# Editing a minibinder against a LysR-type helix-turn-helix protein

The starting design is a 71-residue minibinder modelled against a bacterial HTH LysR-type domain-containing protein. Every structure and binding outcome here is computed, and none has been measured.

Target: MDIDIRIMLRDQDGESFMGIGLMWLLAGIDKHRSISRAAREMDLSYPKALRMIKNVESGLGHAVVVRRKGGSEHGGAELTAFGQDFLRRYDRMQQRIKRFAVDAFKKAFAKPLADSDSD

Starting design: DEKKFKLTIEIRFSDDDPPEEAVEALVEALVEFIESLPNFEPEVEAELIENVLTLTFTLVLSDEDEDEDDD

The predicted pose of the binder on its target:
Amino acid sequence: MDIDIRIMLRDQDGESFMGIGLMWLLAGIDKHRSISRAAREMDLSYPKALRMIKNVESGLGHAVVVRRKGGSEHGGAELTAFGQDFLRRYDRMQQRIKRFAVDAFKKAFAKPLADSDSD
Amino acid sequence: DEKKFKLTIEIRFSDDDPPEEAVEALVEALVEFIESLPNFEPEVEAELIENVLTLTFTLVLSDEDEDEDDD
């Protein structure tokens, strides 16, 4: 038996604003300094990438992405200091949870209670 | 001042009817682990519907937790 694990953040209204897809989008923006390039790498449309960014900024109440000057909506972009810190902490947290959950699953499903350390 | 979020962990089992004792052991282990992390309230909601286990925790963020350079 195997498991598949999904982790999401939701606001108090139940709306999801953060998950693995957005984490990859933010990492791509940090890497490419371009929303368009990060979205294309994920096979994600540019309008959808903008909506995901707007959703996380609304959910957190902080700007996460800042666009650099250039006059075009497709100009350069980067994470804010808050965005970089949030991405790093979220990524670390979700990795620890997933790794622990897989290990806990293996223990709970591989060892029947009657079969543990018998005297 | 404080912001509260729901953190949802969805675990989908490959089998439709996971053993109840094993699911309960998994939930107990996950709850204990999450409670050891910063900023989680001690309350959890756990629900198993078919082959999907959903755990929902409340994550609390404040200015103190974000440290001093949050601007």

The binder's first strand pairs, backbone to backbone, with the target's N-terminal strand. From it, binder L7, I9, I11 and F13 reach hydrophobic target residues, including I3, I7, I97 and F105. The binder's first helix lays L26, L30, F33 and I34 along the target helix running through R96 to F109, and its acidic tail lies near target R89.

## Trial 1

F5L/L7S/A29F is predicted to make the design bind far worse. Binder F5 originally rests on target F17, G59 and L60, L7 on target I7, L9, M93 and I97, and A29 on target F100. The variant cannot be placed reliably, so its contacts are unknown. Putting a small, polar serine in L7's hydrophobic site is a plausible cause, though not an isolated one.

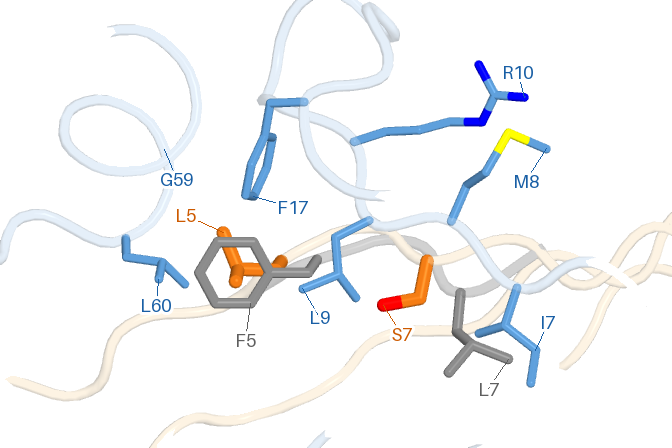
F5L and L7S near target I7, L9, F17 and L60, with old side chains gray, new ones orange and target residues blue. Each close-up shows one of several predicted models, with close polar atoms joined by dashes; the discussion ignores those that don't recur across predictions.

## Trial 2

Predicted binding after K6L/A22D/L30V is about the same. Binder L6 keeps the backbone pairing with target R10 and adds side-chain packing. D22 forms a salt bridge with target K111, while the shorter V30 keeps target A101 but loses F100. Gains and losses may cancel, and the starting design stays.

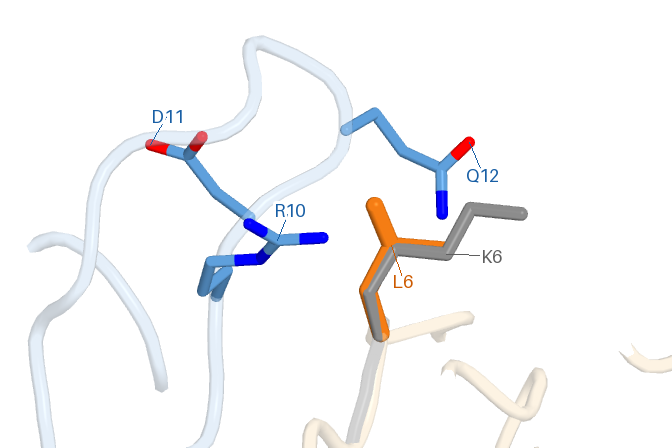
K6L beside target R10, D11 and Q12.

## Trial 3

Given E21M/A29M/F33E, the variant is expected to roughly equal the starting design. Binder M21 finds no lasting contact, but M29 extends beyond target F100 to A104 and A108. E33 gives up packing on target I97 and forms a salt bridge with R96, which may compensate for the lost ring.

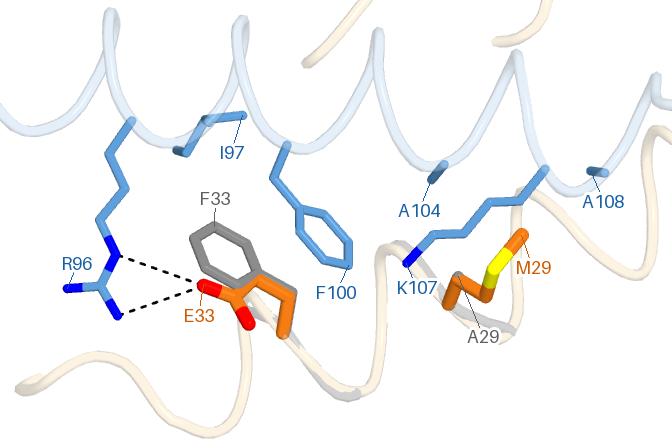
A29M and F33E against target R96, I97, F100, A104 and A108.

## Trial 4

With I9M/E21Y/A22W, the design is predicted to bind worse. Binder M9 keeps the same partners, Y21 hydrogen-bonds to the backbone of target L113, and W22 adds target A108. However, binder F13, P18 and P19 all lose target F109, perhaps displaced by the bulky tryptophan.

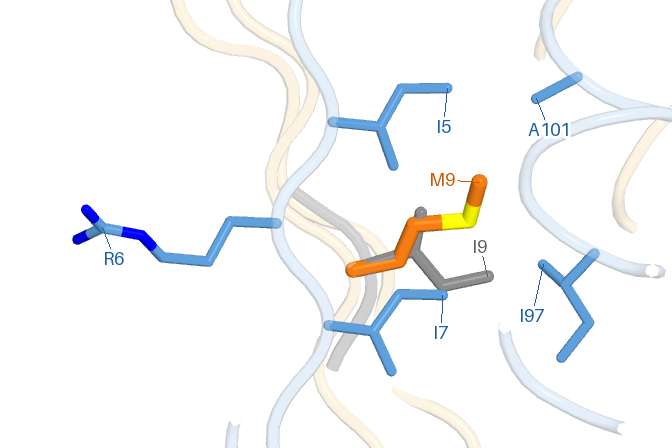
I9M near target I5, I7 and I97.

## Trial 5

Modelled binding after S14Y/L26G/I34D is far weaker. Binder Y14 keeps its backbone pairing with target D2 and spreads onto I3 and D4. But G26 abandons target A104, F105 and F109, and D34 leaves target I97. Stripping hydrophobic side chains from the helix probably explains the loss, and glycine may also destabilize it.

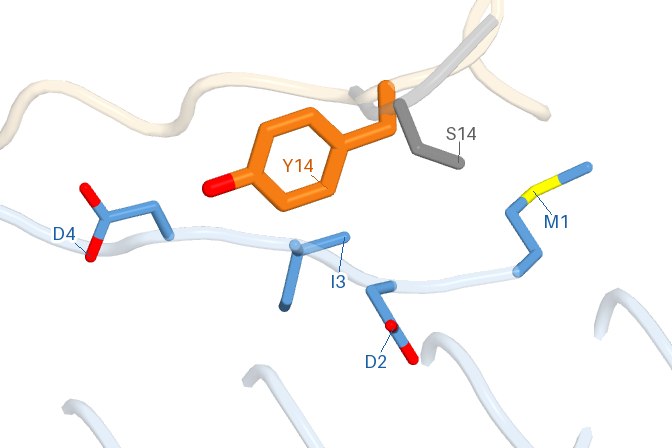
S14Y beside target D2, I3 and D4.

## Trial 6

E10F/A22E/E66R is expected to roughly match the starting design. Binder F10 retains the backbone bond to target R6 and lies across R6 and M8. E22 adds target A108, R66 drops a marginal contact with target R89, and binder P18 loses target F109. The extra packing brings no evident benefit.

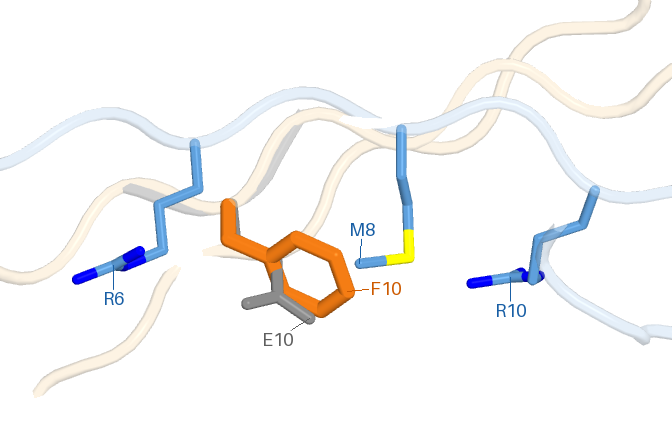
E10F beside target R6, M8 and R10.

## Trial 7

F5E/E10R/D71N makes predicted binding worse. Binder E5 keeps target F17 but loses G59 and L60, while N71 only grazes target R92. Binder R10 brings positive charge close to the target's own R10, and binder L7 loses target I7 and M93. Repulsion, or a carboxylate in hydrophobic surroundings, could be responsible.

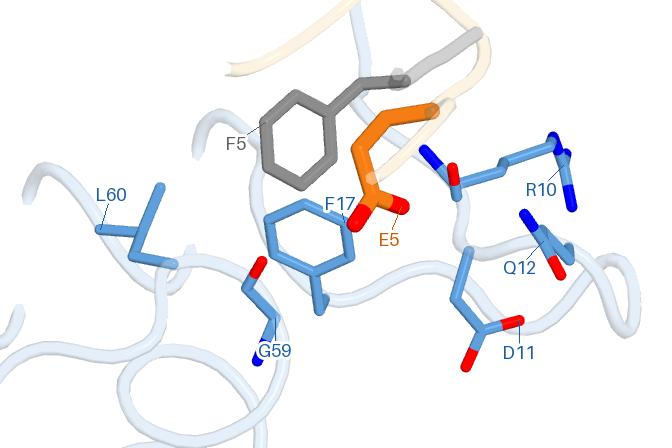
F5E near target F17, G59 and L60.

## Trial 8

Computed binding after K6L/A22K/E66L is stronger, making this the best design so far. Binder L6 keeps its backbone pairing. Where alanine touched only target F109, K22 also packs against A108 and L113 and hydrogen-bonds to the backbones of F109 and K111. Lysine suits a helix end, where free carbonyls can accept its hydrogen bonds. Binder L66 trades a marginal contact with target R89 for hydrophobic packing on F82. K6L also appeared in trial 2 without a net gain, which points tentatively to the other edits.

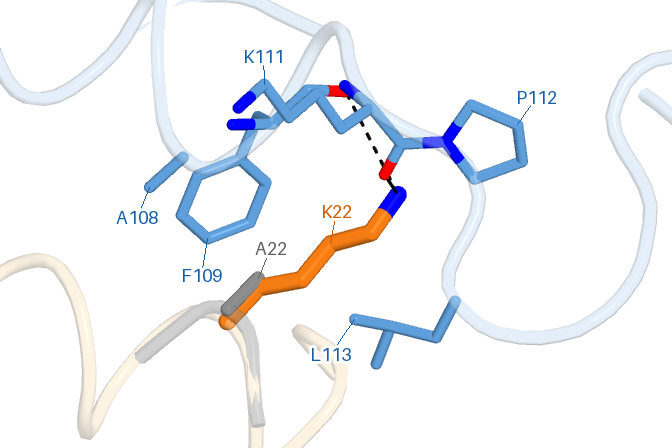
A22K against target A108, F109, K111 and L113.

## Trial 9

Given I9V/R12H/P19I, the variant is expected to bind about as well as the best design so far. Binder V9 still reaches target I7 and I97, so a smaller branched residue seems adequate. H12 keeps its backbone pairing and adds packing on target D4 and R6, while I19 loses only glancing contacts.

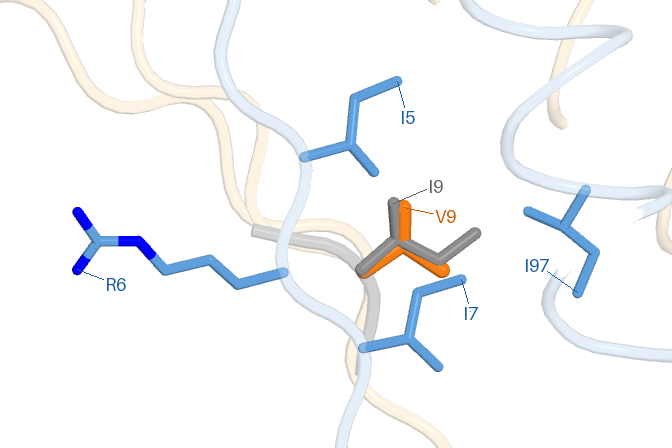
I9V near target I7 and I97.

## Trial 10

L6Y/E21R/F33Y leaves predicted binding about the same. Binder Y6 reaches target D11 and Q12, but binder K4 loses its hydrogen bond to Q12. R21 loses target L113, while Y33 keeps a ring on target I97 and F100. The core packing largely survives.

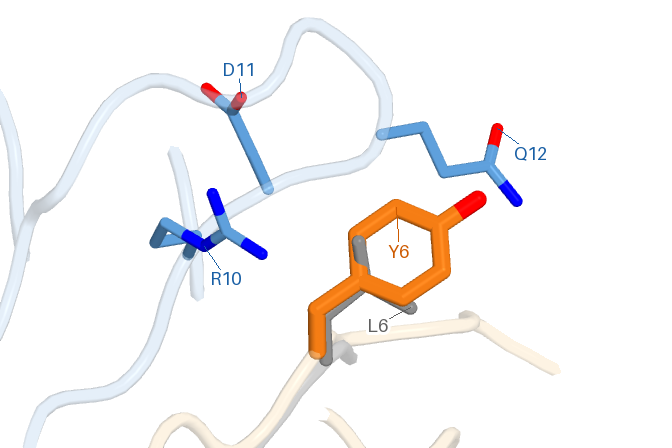
L6Y beside target R10, D11 and Q12.

## Trial 11

Predicted binding after K3R/F5V/D71N is stronger, and this becomes the best design so far. Where lysine only brushed the target, binder R3 packs against target L60 and hydrogen-bonds to its backbone. V5 releases L60 but keeps target F17, and N71 just grazes target R92. Arginine may take over the space by L60 while valine favors the strand conformation, but neither edit is tested alone.

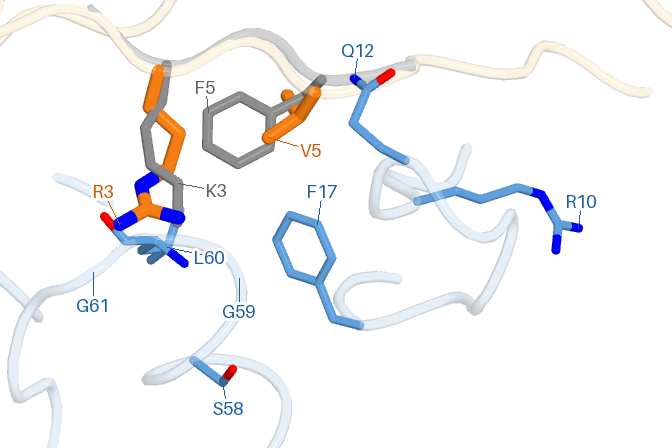
K3R and F5V near target F17, G59, L60 and G61.

## Trial 12

F13V/D15E/I34R is expected to fall short of the best design so far. Binder V13 keeps target I3 and F105 but no longer reaches M1 or F109. E15 loosens its hold on target M1, and R34 leaves target I97, as aspartate did. Lost hydrophobic coverage is the likely cost.

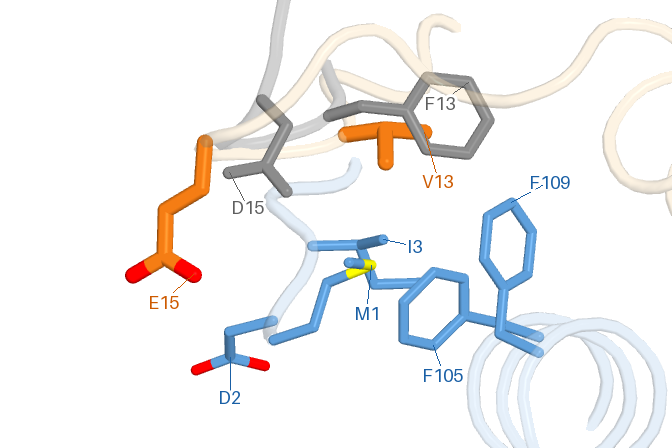
F13V and D15E near target M1, I3, F105 and F109.

## Trial 13

With R3H/K22F/F33I, the design is predicted to bind far worse. Binder H3 loses the hydrogen bond to target L60, F22 loses the one to target F109, and I33 retains only target F100. Binder F13 also loses target F105 and F109. As in trial 4, a large ring at position 22 may be crowding its neighbors.

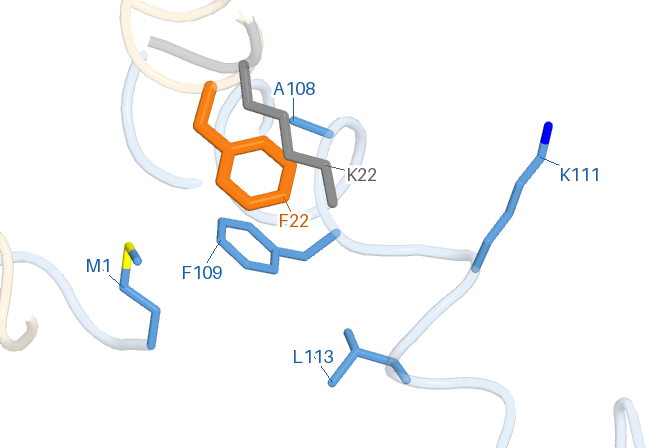
K22F near target M1, A108, F109 and K111.

## Trial 14

Modelled binding after S14L/P18M/L66I is about the same. Binder L14 keeps the backbone pairing with target D2 and adds I3 and D4. M18 loses target M1 and only skims F109, while I66 moves from target F82 to D85. These peripheral contacts appear exchangeable.

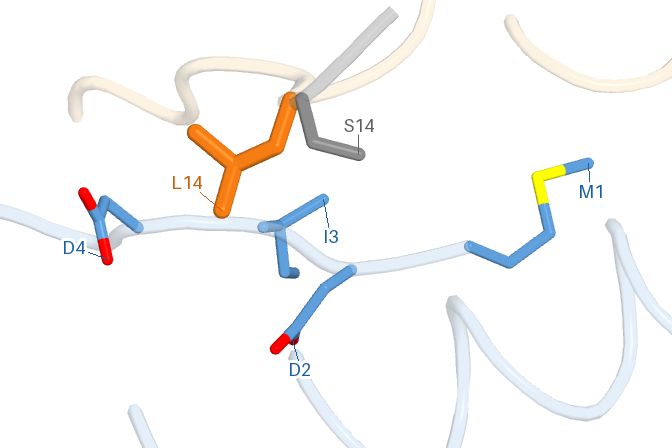
S14L beside target D2, I3 and D4.

## Trial 15

Given T8A/K22G/D69A, the variant is expected to roughly equal the best design so far. Binder A8 loses a hydrogen bond to target R10 but stays paired with M8, and A69 loses little. G22 gives up nearly all of lysine's contacts, while binder P19 replaces P18 on target F109. This cautions against crediting trial 8 to K22 alone.

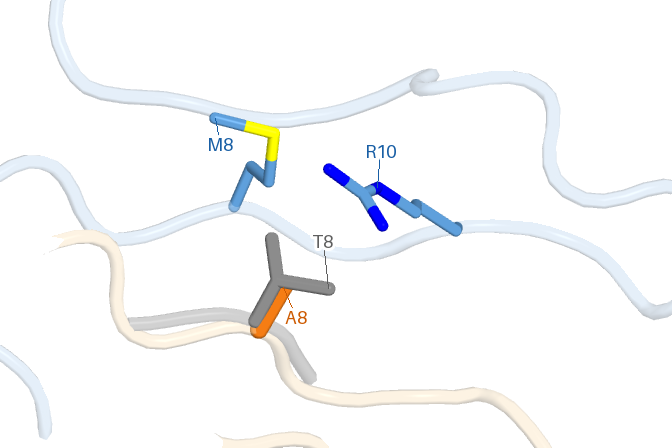
T8A beside target M8 and R10.

## Trial 16

D63N/L66W/D69W makes little difference to predicted binding. Binder N63 loses the hydrogen bond to target H62. W66 moves from target F82 to F86 and R89, and W69 covers target R89 and M93. The added surface brings no net gain, possibly because the tail is flexible.

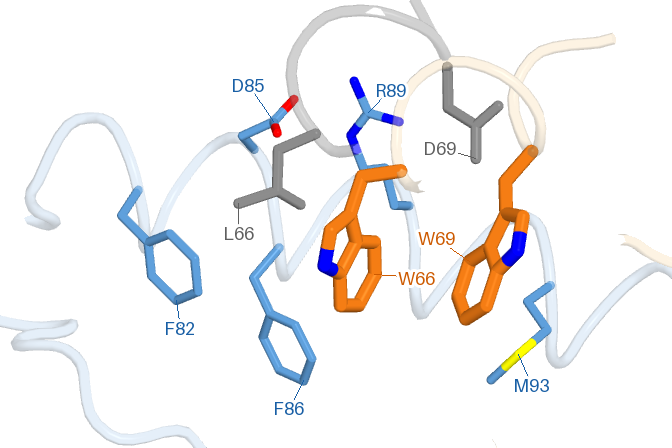
L66W and D69W near target F82, F86, R89 and M93.

## Trial 17

Computed binding after L7F/K22M/L30Y is far weaker. Binder F7 keeps leucine's partners. M22 loses its hydrogen bond and shifts toward target M1 and F105, while Y30 trades target F100 for I97. Binder F13 loses target F105 and F109. Larger rings may overfill the core, and M22 may displace F13, but the contacts cannot separate these explanations.

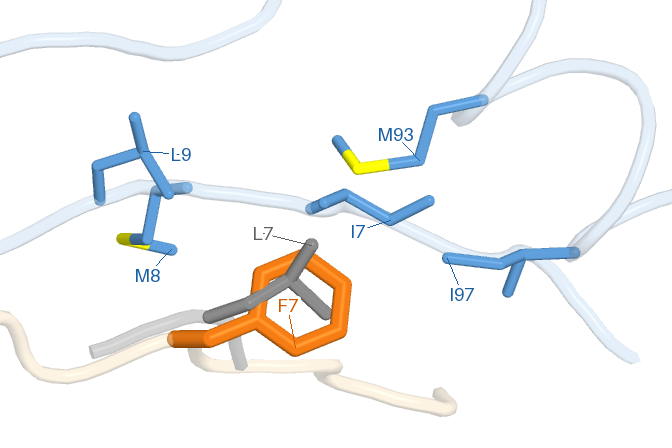
L7F among target I7, L9, M93 and I97.

## The resulting design

The best design overall comes from trial 11 and carries K3R/F5V/K6L/A22K/E66L/D71N. It has a confidently modelled interface and is predicted to bind better than the start.

Final design: DERKVLLTIEIRFSDDDPPEEKVEALVEALVEFIESLPNFEPEVEAELIENVLTLTFTLVLSDEDLDEDDN

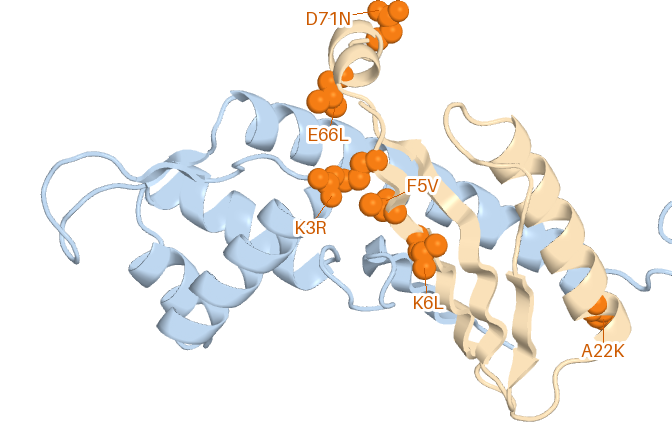
The final complex, with the target pale blue, the binder pale orange and side chains that differ from the start as orange spheres.

## What this target wants

Because edits came in groups, these preferences are inferences. The predictions favor a binder strand paired with target D2 through R10. Binder positions 6, 8, 10, 12 and 14 pair through the backbone and accept varied side chains, though positive charge at 10 is suspect beside target R10.

On the binder's hydrophobic face, they favor leucine at 7, isoleucine or valine at 9, and phenylalanine at 13 reaching target F105 and F109. The binder helix does best with leucine at 26, leucine or valine at 30 and isoleucine at 34, covering target I97 to F105. Position 33 accepts an aromatic ring or a glutamate paired with target R96.

At the edges, the favored combination has binder R3 on target L60, V5 on target F17, K22 by target F109 and L66 on target F82, although positions 22 and 66 tolerate alternatives. The predictions disfavor shrinking or enlarging binder L7, trimming F13 or L26, tyrosine at 30, charge at 34, and bulky hydrophobic residues at 22 that may push F13 off the target.